The target is the bacterial DNA-binding protein HU, with this sequence: MAEEKEKAKTKTKADVIDQIAERTGVMRRDVEICFETLIDLITETLVNRDRIEIRGLGVFKTKKRRERIARHPKTGAKVHVPERYVPAFKPSKILKEKVEKR

Our starting design is an 81-residue minibinder: SPNFPFFQPLTPEEKREVRRAGRRLKRKIERILREGGDLSPRKRRLYRQGLRLLERYKGNPAPLALLVIAFSIIVAIAQAL

Folding the sequences together gives this model.
């Protein structure tokens, strides 16, 4: 487990949904529907190897990782690392600037 | 930090704009359902759910504003798929 010296908190899906419902007056169940639908659509987009740009937030996309052969650091045995696609996120400039200004 | 005790209400002008945006989104979704012969059952349910939520909150501009933003994004993504 990495160190937790600072008070970095992890907000869960439930915490975010609660906050949205509180701030907007939308019923929690209806917020949950919107939130889960958005997550599902982003996932399906990346599974199709397409990308989504959301202004003010960033771009969700996939990256192709090349096949390679590596060695297990303890045994020296060859480990075959197959070609694969991984999700990636590129933050927008607006988001980067807001985080830096904090 | 939540500004819970002091929610800022929408101005009359903002309320009108939210209602207009809600109607535009509703018409867009209705057109998609009418013209989308190739829509999967999952997408049809998604679009119909959007219409249901927009109708549920049409008389309440504050929560309606969130739903218009959320479903504008959802519809845009769903159409791209």
């Amino acid at each position: 487990m990495a160190e937790e010296k600072e008070k970095a908190k992890t907000k869960t899906k439930a915490d975010v949904i609660d906050q949205i419902a509180e701030r907007t007056g939308v019923m929690r169940r209806d917020v949950e529907i919107c939130f889960e639908t958005l997550i599902d659509l982003i996932t399906e987009t990346l599974v199709n190897r397409d990308r989504i740009e959301i202004r003010g937030l960033g771009v969700f996309k996939t990256k192709k990782r090349r096949e390679r052969i590596a060695r297990h650091p303890k045994t020296g045995a060859k480990v075959h690392v197959p070609e694969r696609y991984v999700p990636a996120f590129k933050p927008s400039k607006i988001l980067k600037e807001k985080v830096e200004k904090r | 930090s939540p500004n819970f005790p002091f929610f800022q209400p929408l101005t009359p002008e903002e309320k009108r704009e939210v209602r207009r945006a809600g109607r535009r989104l509703k018409r867009k979704i209705e057109r998609i359902l009418r013209e989308g012969g190739d829509l999967s059952p999952r997408k049809r349910r998604l679009y119909r759910q959007g219409l249901r939520l927009l109708e549920r909150y049409k008389g309440n501009p504050a929560p309606l504003a969130l739903l218009v933003i959320a479903f504008s994004i959802i519809v845009a993504i769903a159409q791209a798929l």

Let's look first at the site on HU. At one end, Ile20, Arg23 and Thr24 finish a helix and lead into a short loop of Gly25, Val26 and Met27. A long helix follows, offering nonpolar side chains such as Ile33, Cys34, Leu38 and Leu41, with the acidic Asp30 and Glu44 toward either end. Beside it, a strand contributes Ile52 and Ile54.

Every structure and outcome here is computed, and none rests on a binding measurement. Each trial makes one or two substitutions in the best binder so far, which we call the reference. At first that is the starting design, which cannot be placed on HU with confidence.

## Trial 1: position 57

We begin in the binder's second helix with Tyr57→Trp, trading a phenol for a larger indole. With the starting pose uncertain, we cannot say what the tyrosine touches. Predicted affinity falls. The variant has no reliable pose either, so contacts offer no explanation, and Tyr57 stays.

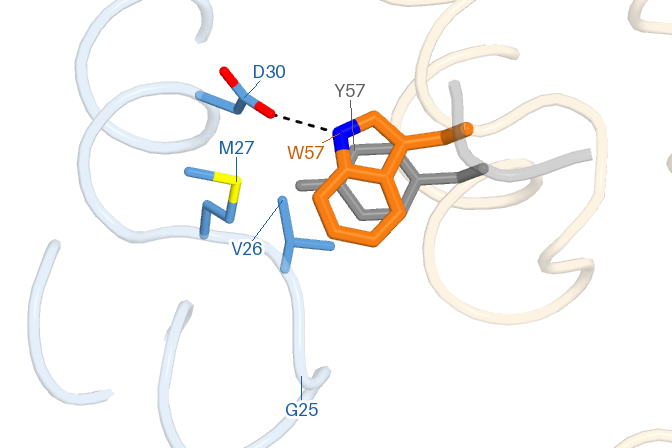
Tyr57→Trp, with the old side chain in gray, the new one in orange, and the target's Gly25, Val26, Met27 and Asp30 in blue. Throughout, dashed lines are the polar contacts of just the one model drawn; a bond that most other predictions lack is treated as absent in the text.

## Trial 2: positions 7 and 81

Phe7→Leu removes an aromatic ring from the binder's opening loop, and Leu81→Gly removes the side chain at its C terminus. Neither original residue has partners we can trust. The modelled interface deteriorates. The binder's placement remains uncertain, and we cannot tell which substitution is responsible. We keep neither.

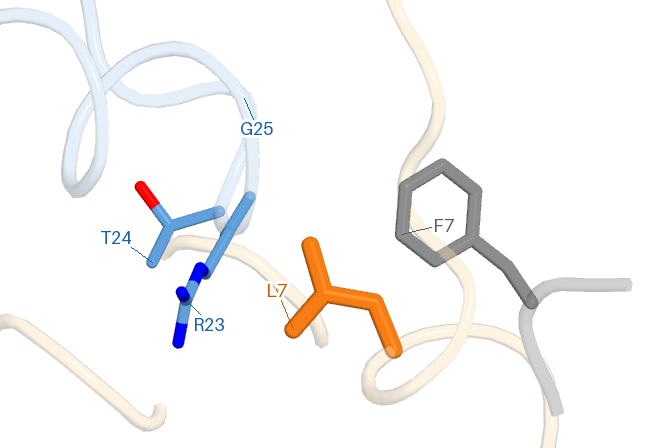
Phe7→Leu near the target's Arg23, Thr24 and Gly25, with the old binder laid onto the new pose.

## Trial 3: positions 6 and 67

Now we pair Phe6→Val, in the opening loop, with Leu67→Met, in the third helix, again with no dependable contacts to start from. Predicted affinity rises sharply, and the binder takes up a confident pose.

Val6 only grazes the target's Arg23 and Thr24, while Met67 rests against its Val26 and Cys34. The flexible methionine may suit that nonpolar patch, or losing a bulky ring may let the loop settle; this trial cannot separate the two ideas. Both substitutions enter the reference.

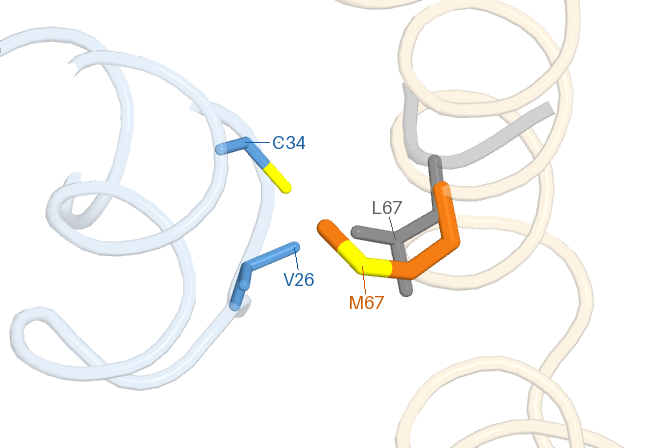
Leu67→Met beside the target's Val26 and Cys34.

## Trial 4: position 73

Ile73→Leu changes the shape of a third-helix side chain without changing its size. The isoleucine makes only glancing contact with the target's Leu38. Here the modelled interface improves.

Leu73 packs against HU's Leu38 and also reaches Ile54 on the strand. Leucine branches one carbon farther from the backbone, which probably puts its bulk where both partners can meet it. We carry Leu73 forward.

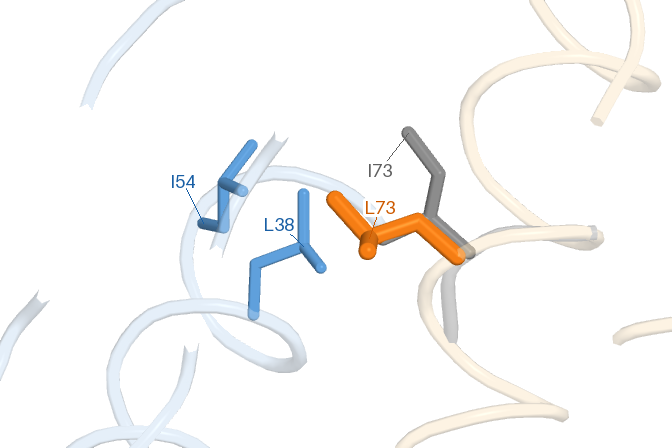
Ile73→Leu with the target's Leu38 and Ile54.

## Trial 5: position 77

One turn along the same helix, Ile77→Ala cuts back a side chain that lies against the target's Leu41 and Ile52. The result is a fall in predicted affinity.

Alanine still meets Leu41 but loses Ile52, and far away the binder's Phe7 parts from HU's Ile20. A lone methyl group seems too short to span helix and strand, and the whole binder may shift in response. Ile77 stays.

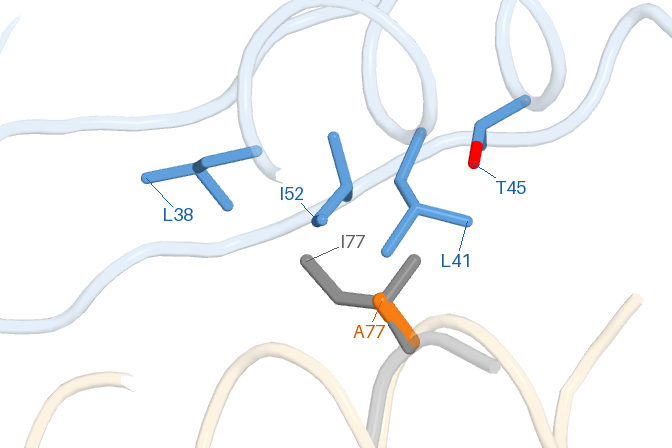
Ile77→Ala among the target's Leu38, Leu41, Thr45 and Ile52.

## Trial 6: positions 49 and 74

Gln49→Asp puts a charge in the second helix, where glutamine touches the target's Ile33. Alongside it, Ile74→Leu reshapes a third-helix residue nestled among HU's Cys34, Thr37, Leu38 and Leu41. The modelled interface deteriorates severely.

Asp49 still meets Ile33, but Leu74 loses Cys34. The binder's Phe7, Ala70 and Leu73 also lose the target's Ile20, Cys34 and Leu38, respectively. Altered branching may unseat the third helix, though a carboxylate beside a nonpolar partner could also be costly. Both substitutions are dropped.

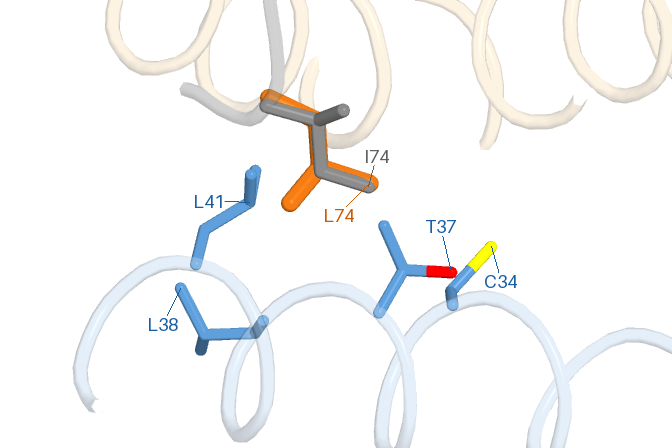
Ile74→Leu among the target's Cys34, Thr37, Leu38 and Leu41.

## Trial 7: position 77

Ile77→Val preserves the branching of this third-helix residue while trimming one carbon from the side chain that meets HU's Leu41 and Ile52. Predicted affinity falls.

Valine retains both partners, so the local contacts alone don't explain the result. As with alanine, however, the binder's Phe7 loses the target's Ile20, suggesting that reduced volume here alters how the binder sits. The reference keeps its isoleucine.

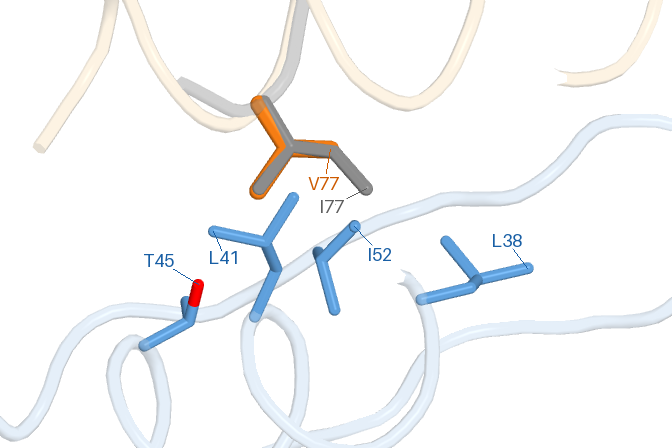
Ile77→Val with the target's Leu38, Leu41, Thr45 and Ile52.

## Trial 8: positions 6 and 7

Back in the opening loop, Val6→Ser and Phe7→Thr introduce small, polar side chains. Val6 now just brushes the target's Thr24, whereas Phe7 lies across its Ile20, Arg23 and Thr24. With this pair, the modelled interface deteriorates.

Ser6 skims HU's Arg23, and Thr7 packs against that arginine alone. Losing the ring's broad coverage is the likelier cause, although the serine may contribute. The reference is unchanged.

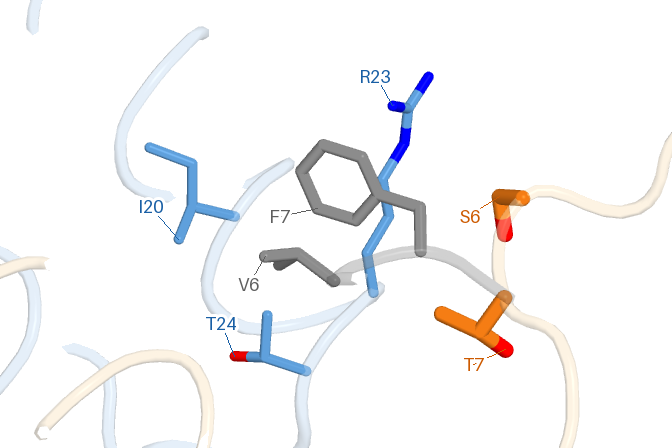
Phe7→Thr and Val6→Ser beside the target's Ile20, Arg23 and Thr24.

## Trial 9: position 42

Arg42, in the binder's second helix, forms a salt bridge with the target's Glu44. Arg42→Phe replaces its charged side chain with an aromatic one. Predicted affinity falls steeply, and the binder no longer has a trustworthy pose.

Phenylalanine cannot pair with a carboxylate as arginine does, so a reasonable inference is that this acidic part of HU favors a positive partner. We retain Arg42.

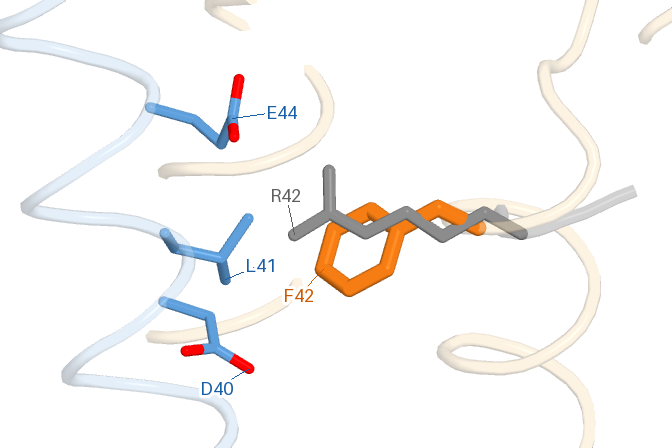
Arg42→Phe near the target's Asp40, Leu41 and Glu44.

## Trial 10: positions 56 and 77

Arg56→Asp reverses the charge of a second-helix residue that leans on the target's Asp30 and forms a salt bridge with it. It comes with Ile77→Val, at the contact with HU's Leu41 and Ile52. The modelled interface deteriorates drastically, leaving the binder's position uncertain.

Valine alone costs less in trial 7, so the extra damage points to Asp56, probably through replacing attraction to Asp30 with repulsion. Neither substitution is kept.

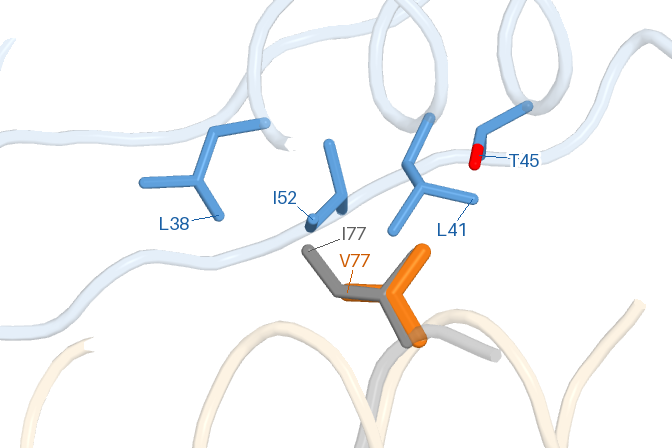
Ile77→Val near the target's Leu38, Leu41, Thr45 and Ile52.

## Trial 11: position 67

Met67→Leu restores the starting residue at a third-helix position where methionine touches the target's Val26 and Cys34. Predicted affinity holds about level.

Leucine keeps Val26 and gives up Cys34, apparently at little cost. That hints that Phe6→Val matters more to the gain in trial 3, although the binder now also carries Leu73, so the comparison is imperfect. Met67 remains in the reference.

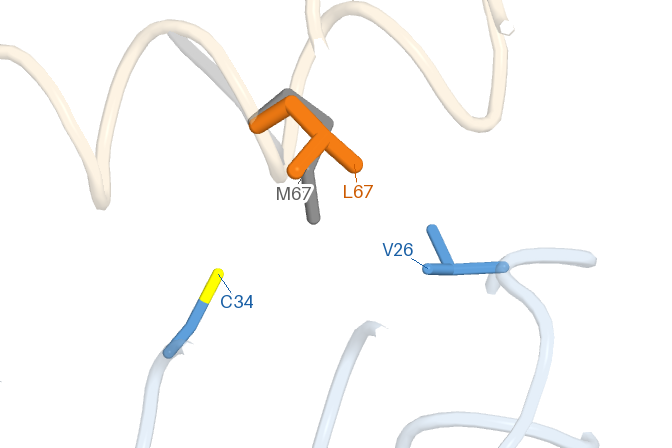
Met67→Leu beside the target's Val26 and Cys34.

## Trial 12: position 77

With Ile77→Trp, we offer a broad aromatic surface where isoleucine meets the target's Leu41 and Ile52. We see a large fall in predicted affinity.

No dependable pose emerges, so we have no new contacts to inspect. The rigid indole is plausibly too bulky for the space between HU's helix and strand, even though alanine and valine seem to underfill it. Ile77 stays.

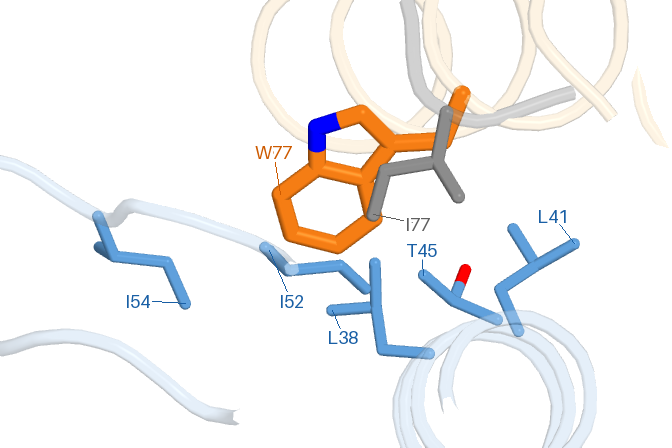
Ile77→Trp among the target's Leu38, Leu41, Thr45, Ile52 and Ile54.

## Trial 13: positions 42 and 63

Arg42→Gln neutralizes the binder's salt-bridge partner for HU's Glu44. Pro63→Trp enlarges a residue early in the third helix that sits against the target's Val26. The modelled interface deteriorates greatly, and confidence in the pose is lost.

The missing charge could be responsible, as could a large ring crowding the target's loop. Because they arrive together, we cannot apportion the effect, and we set both aside.

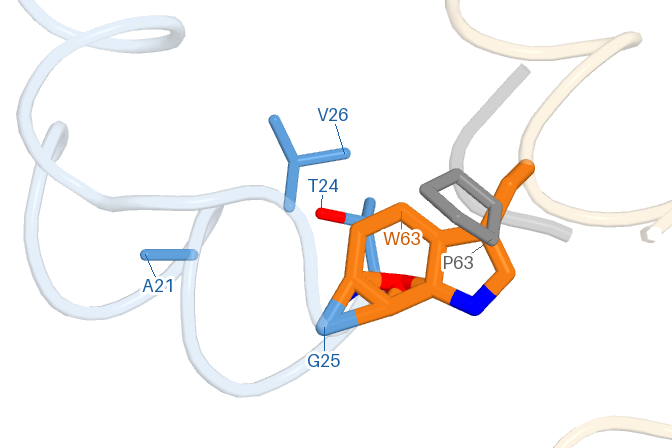
Pro63→Trp near the target's Ala21, Thr24, Gly25 and Val26.

## Trial 14: positions 1 and 63

Ser1→Asp changes the binder's N terminus, which has no lasting contact with HU, while Pro63→Ala removes the ring resting on the target's Val26. Predicted affinity falls.

Asp1 finds no steady partner either. Ala63 only brushes HU's Thr24 and Val26, and the binder's Phe7 loses Thr24. The contacts suggest that proline's compact fit against the loop is useful, though an effect of the added charge cannot be excluded. The reference stands.

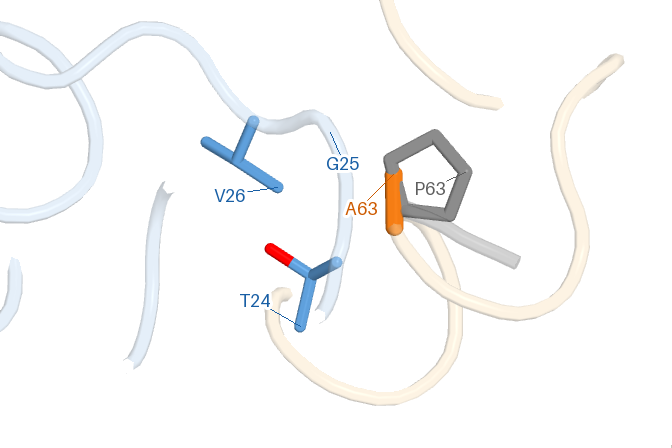
Pro63→Ala beside the target's Thr24, Gly25 and Val26.

## Trial 15: positions 46 and 70

Leu46→Ile alters a second-helix residue touching the target's Thr37 and Leu41. Ala70→Met lengthens a third-helix residue touching its Cys34. Together they improve the modelled interface.

Ile46 keeps only Thr37, and Met70 still meets Cys34, so new partners don't account for the gain. Methionine may fill the space over the cysteine more completely, but neither substitution is tested alone. Both join the reference.

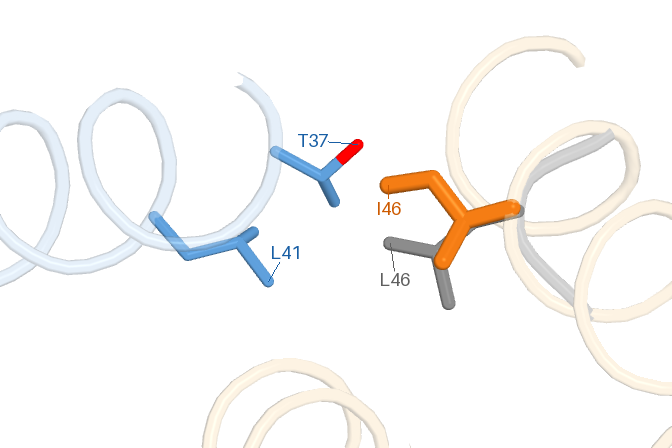
Leu46→Ile with the target's Thr37 and Leu41.

## Trial 16: positions 53 and 81

Leu53→His places a polar ring in the second helix, where leucine lies against the target's Asp30. Leu81→Tyr enlarges the terminal residue, which contacts HU's Glu44 and Thr45. Predicted affinity falls sharply.

His53 hydrogen-bonds to the target's Asp30 and packs against it and Ile33. Tyr81 keeps Thr45 but exchanges Glu44 for HU's Asp50. Meanwhile, the binder's Ile74 loses the target's Leu38, so the new contacts may come at the expense of central packing. We keep both leucines.

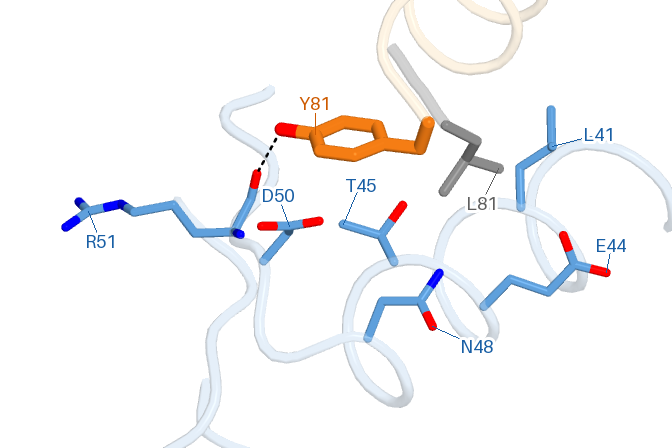
Leu81→Tyr among the target's Leu41, Glu44, Thr45, Asn48, Asp50 and Arg51.

## Trial 17: position 77

Ile77→Tyr brings a ring and a hydroxyl to the third-helix position facing the target's Leu41 and Ile52. The modelled interface deteriorates.

Tyrosine keeps both partners, adds HU's Leu38 and hydrogen-bonds to the backbone of its Glu53. Yet the binder's Leu73 loses both Leu38 and Ile54. The larger side chain seems to gain its contacts by displacing a useful neighbor, and the reference retains Ile77.

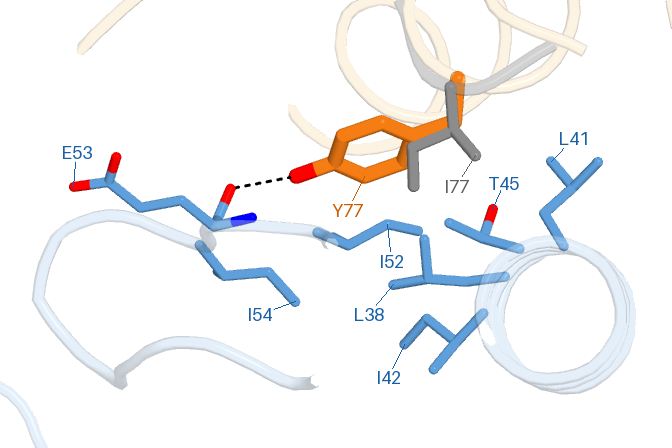
Ile77→Tyr with the target's Leu38, Leu41, Ile42, Thr45, Ile52, Glu53 and Ile54.

## Trial 18: position 49

Gln49→Ile puts a nonpolar side chain where the second helix touches the target's Ile33. Predicted affinity is essentially unchanged.

Isoleucine meets the same partner and no others. Glutamine's methylene groups may already provide the packing available here, leaving little to gain from extra hydrophobicity. We continue with Gln49.

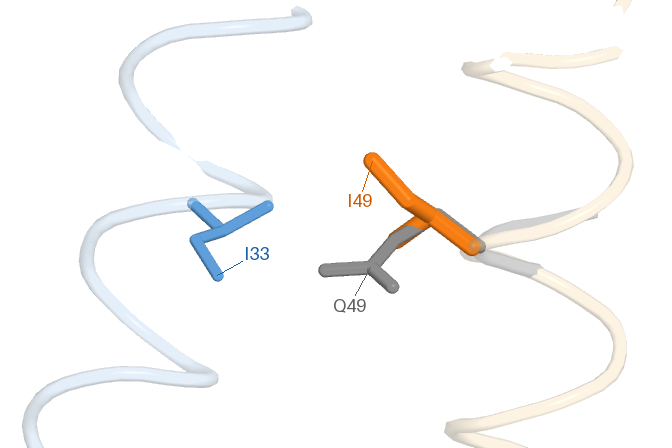
Gln49→Ile beside the target's Ile33.

## Trial 19: positions 66 and 70

Both substitutions lie in the third helix. Leu66→Gln adds polarity where leucine contacts the target's Ile20, Thr24 and Val26, and Met70→Gly removes the side chain over its Cys34. The modelled interface deteriorates severely.

Gln66 retains only Thr24, Gly70 has no consistent partner, and the binder's Ile74 loses HU's Leu38. Lost nonpolar packing at either position could explain this, and glycine may also loosen the helix. Neither substitution goes forward.

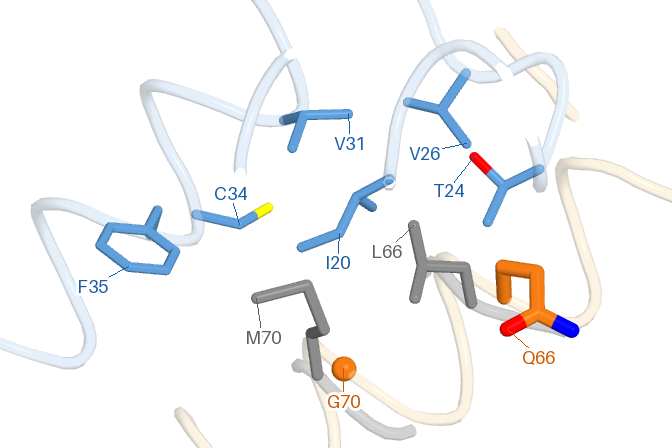
Leu66→Gln and Met70→Gly with the target's Ile20, Thr24, Val26, Val31, Cys34 and Phe35.

## What HU asks of a binder

The best design overall is the reference from trial 15: SPNFPVFQPLTPEEKREVRRAGRRLKRKIERILREGGDLSPRKRRIYRQGLRLLERYKGNPAPLALMVIMFSLIVAIAQAL

It carries Phe6→Val, Leu46→Ile, Leu67→Met, Ala70→Met and Ile73→Leu. Its predicted affinity is far above that of the start, and its modelled interface is confident.

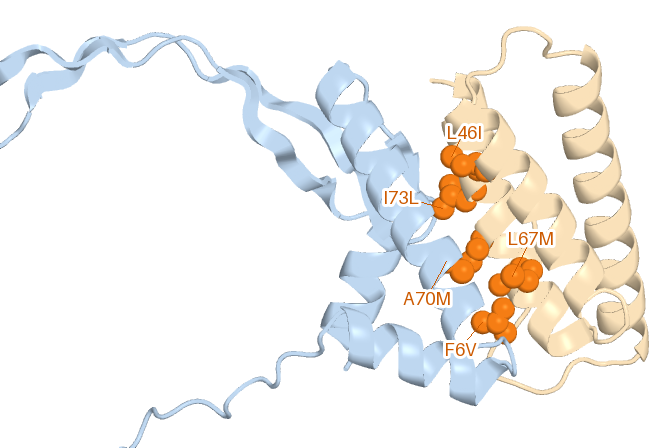
The whole final complex, with the target in pale blue, the binder in pale orange and the side chains that differ from the start as orange spheres.

The predictions favor a nonpolar face along the binder's third helix. Pro63, Leu66 and Met67 gather around HU's Val26, Met70 and Phe71 cover its Cys34, and Leu73, Ile74 and Ile77 cover its Leu38, Leu41 and the adjoining strand. Shape matters on this face: leucine is preferred to isoleucine at 73, and isoleucine at 77 outperforms both the smaller and the aromatic replacements tried. There is more freedom at 67, which accepts leucine, and at 49 in the second helix, which accepts isoleucine.

Around that core, the favored binder pairs Arg42 and Arg56 with the target's Glu44 and Asp30, and its Tyr57 hydrogen-bonds to HU's Asp30 and Met27 backbone. It keeps aliphatic side chains at 46, 53 and 81, and a modest valine at 6 beside an aromatic Phe7, although the evidence for these comes from paired substitutions.

The predictions argue against removing either arginine's charge, stripping side chains from the nonpolar face, or adding rings that gain a hydrogen bond while disturbing the packing on the target's Leu38.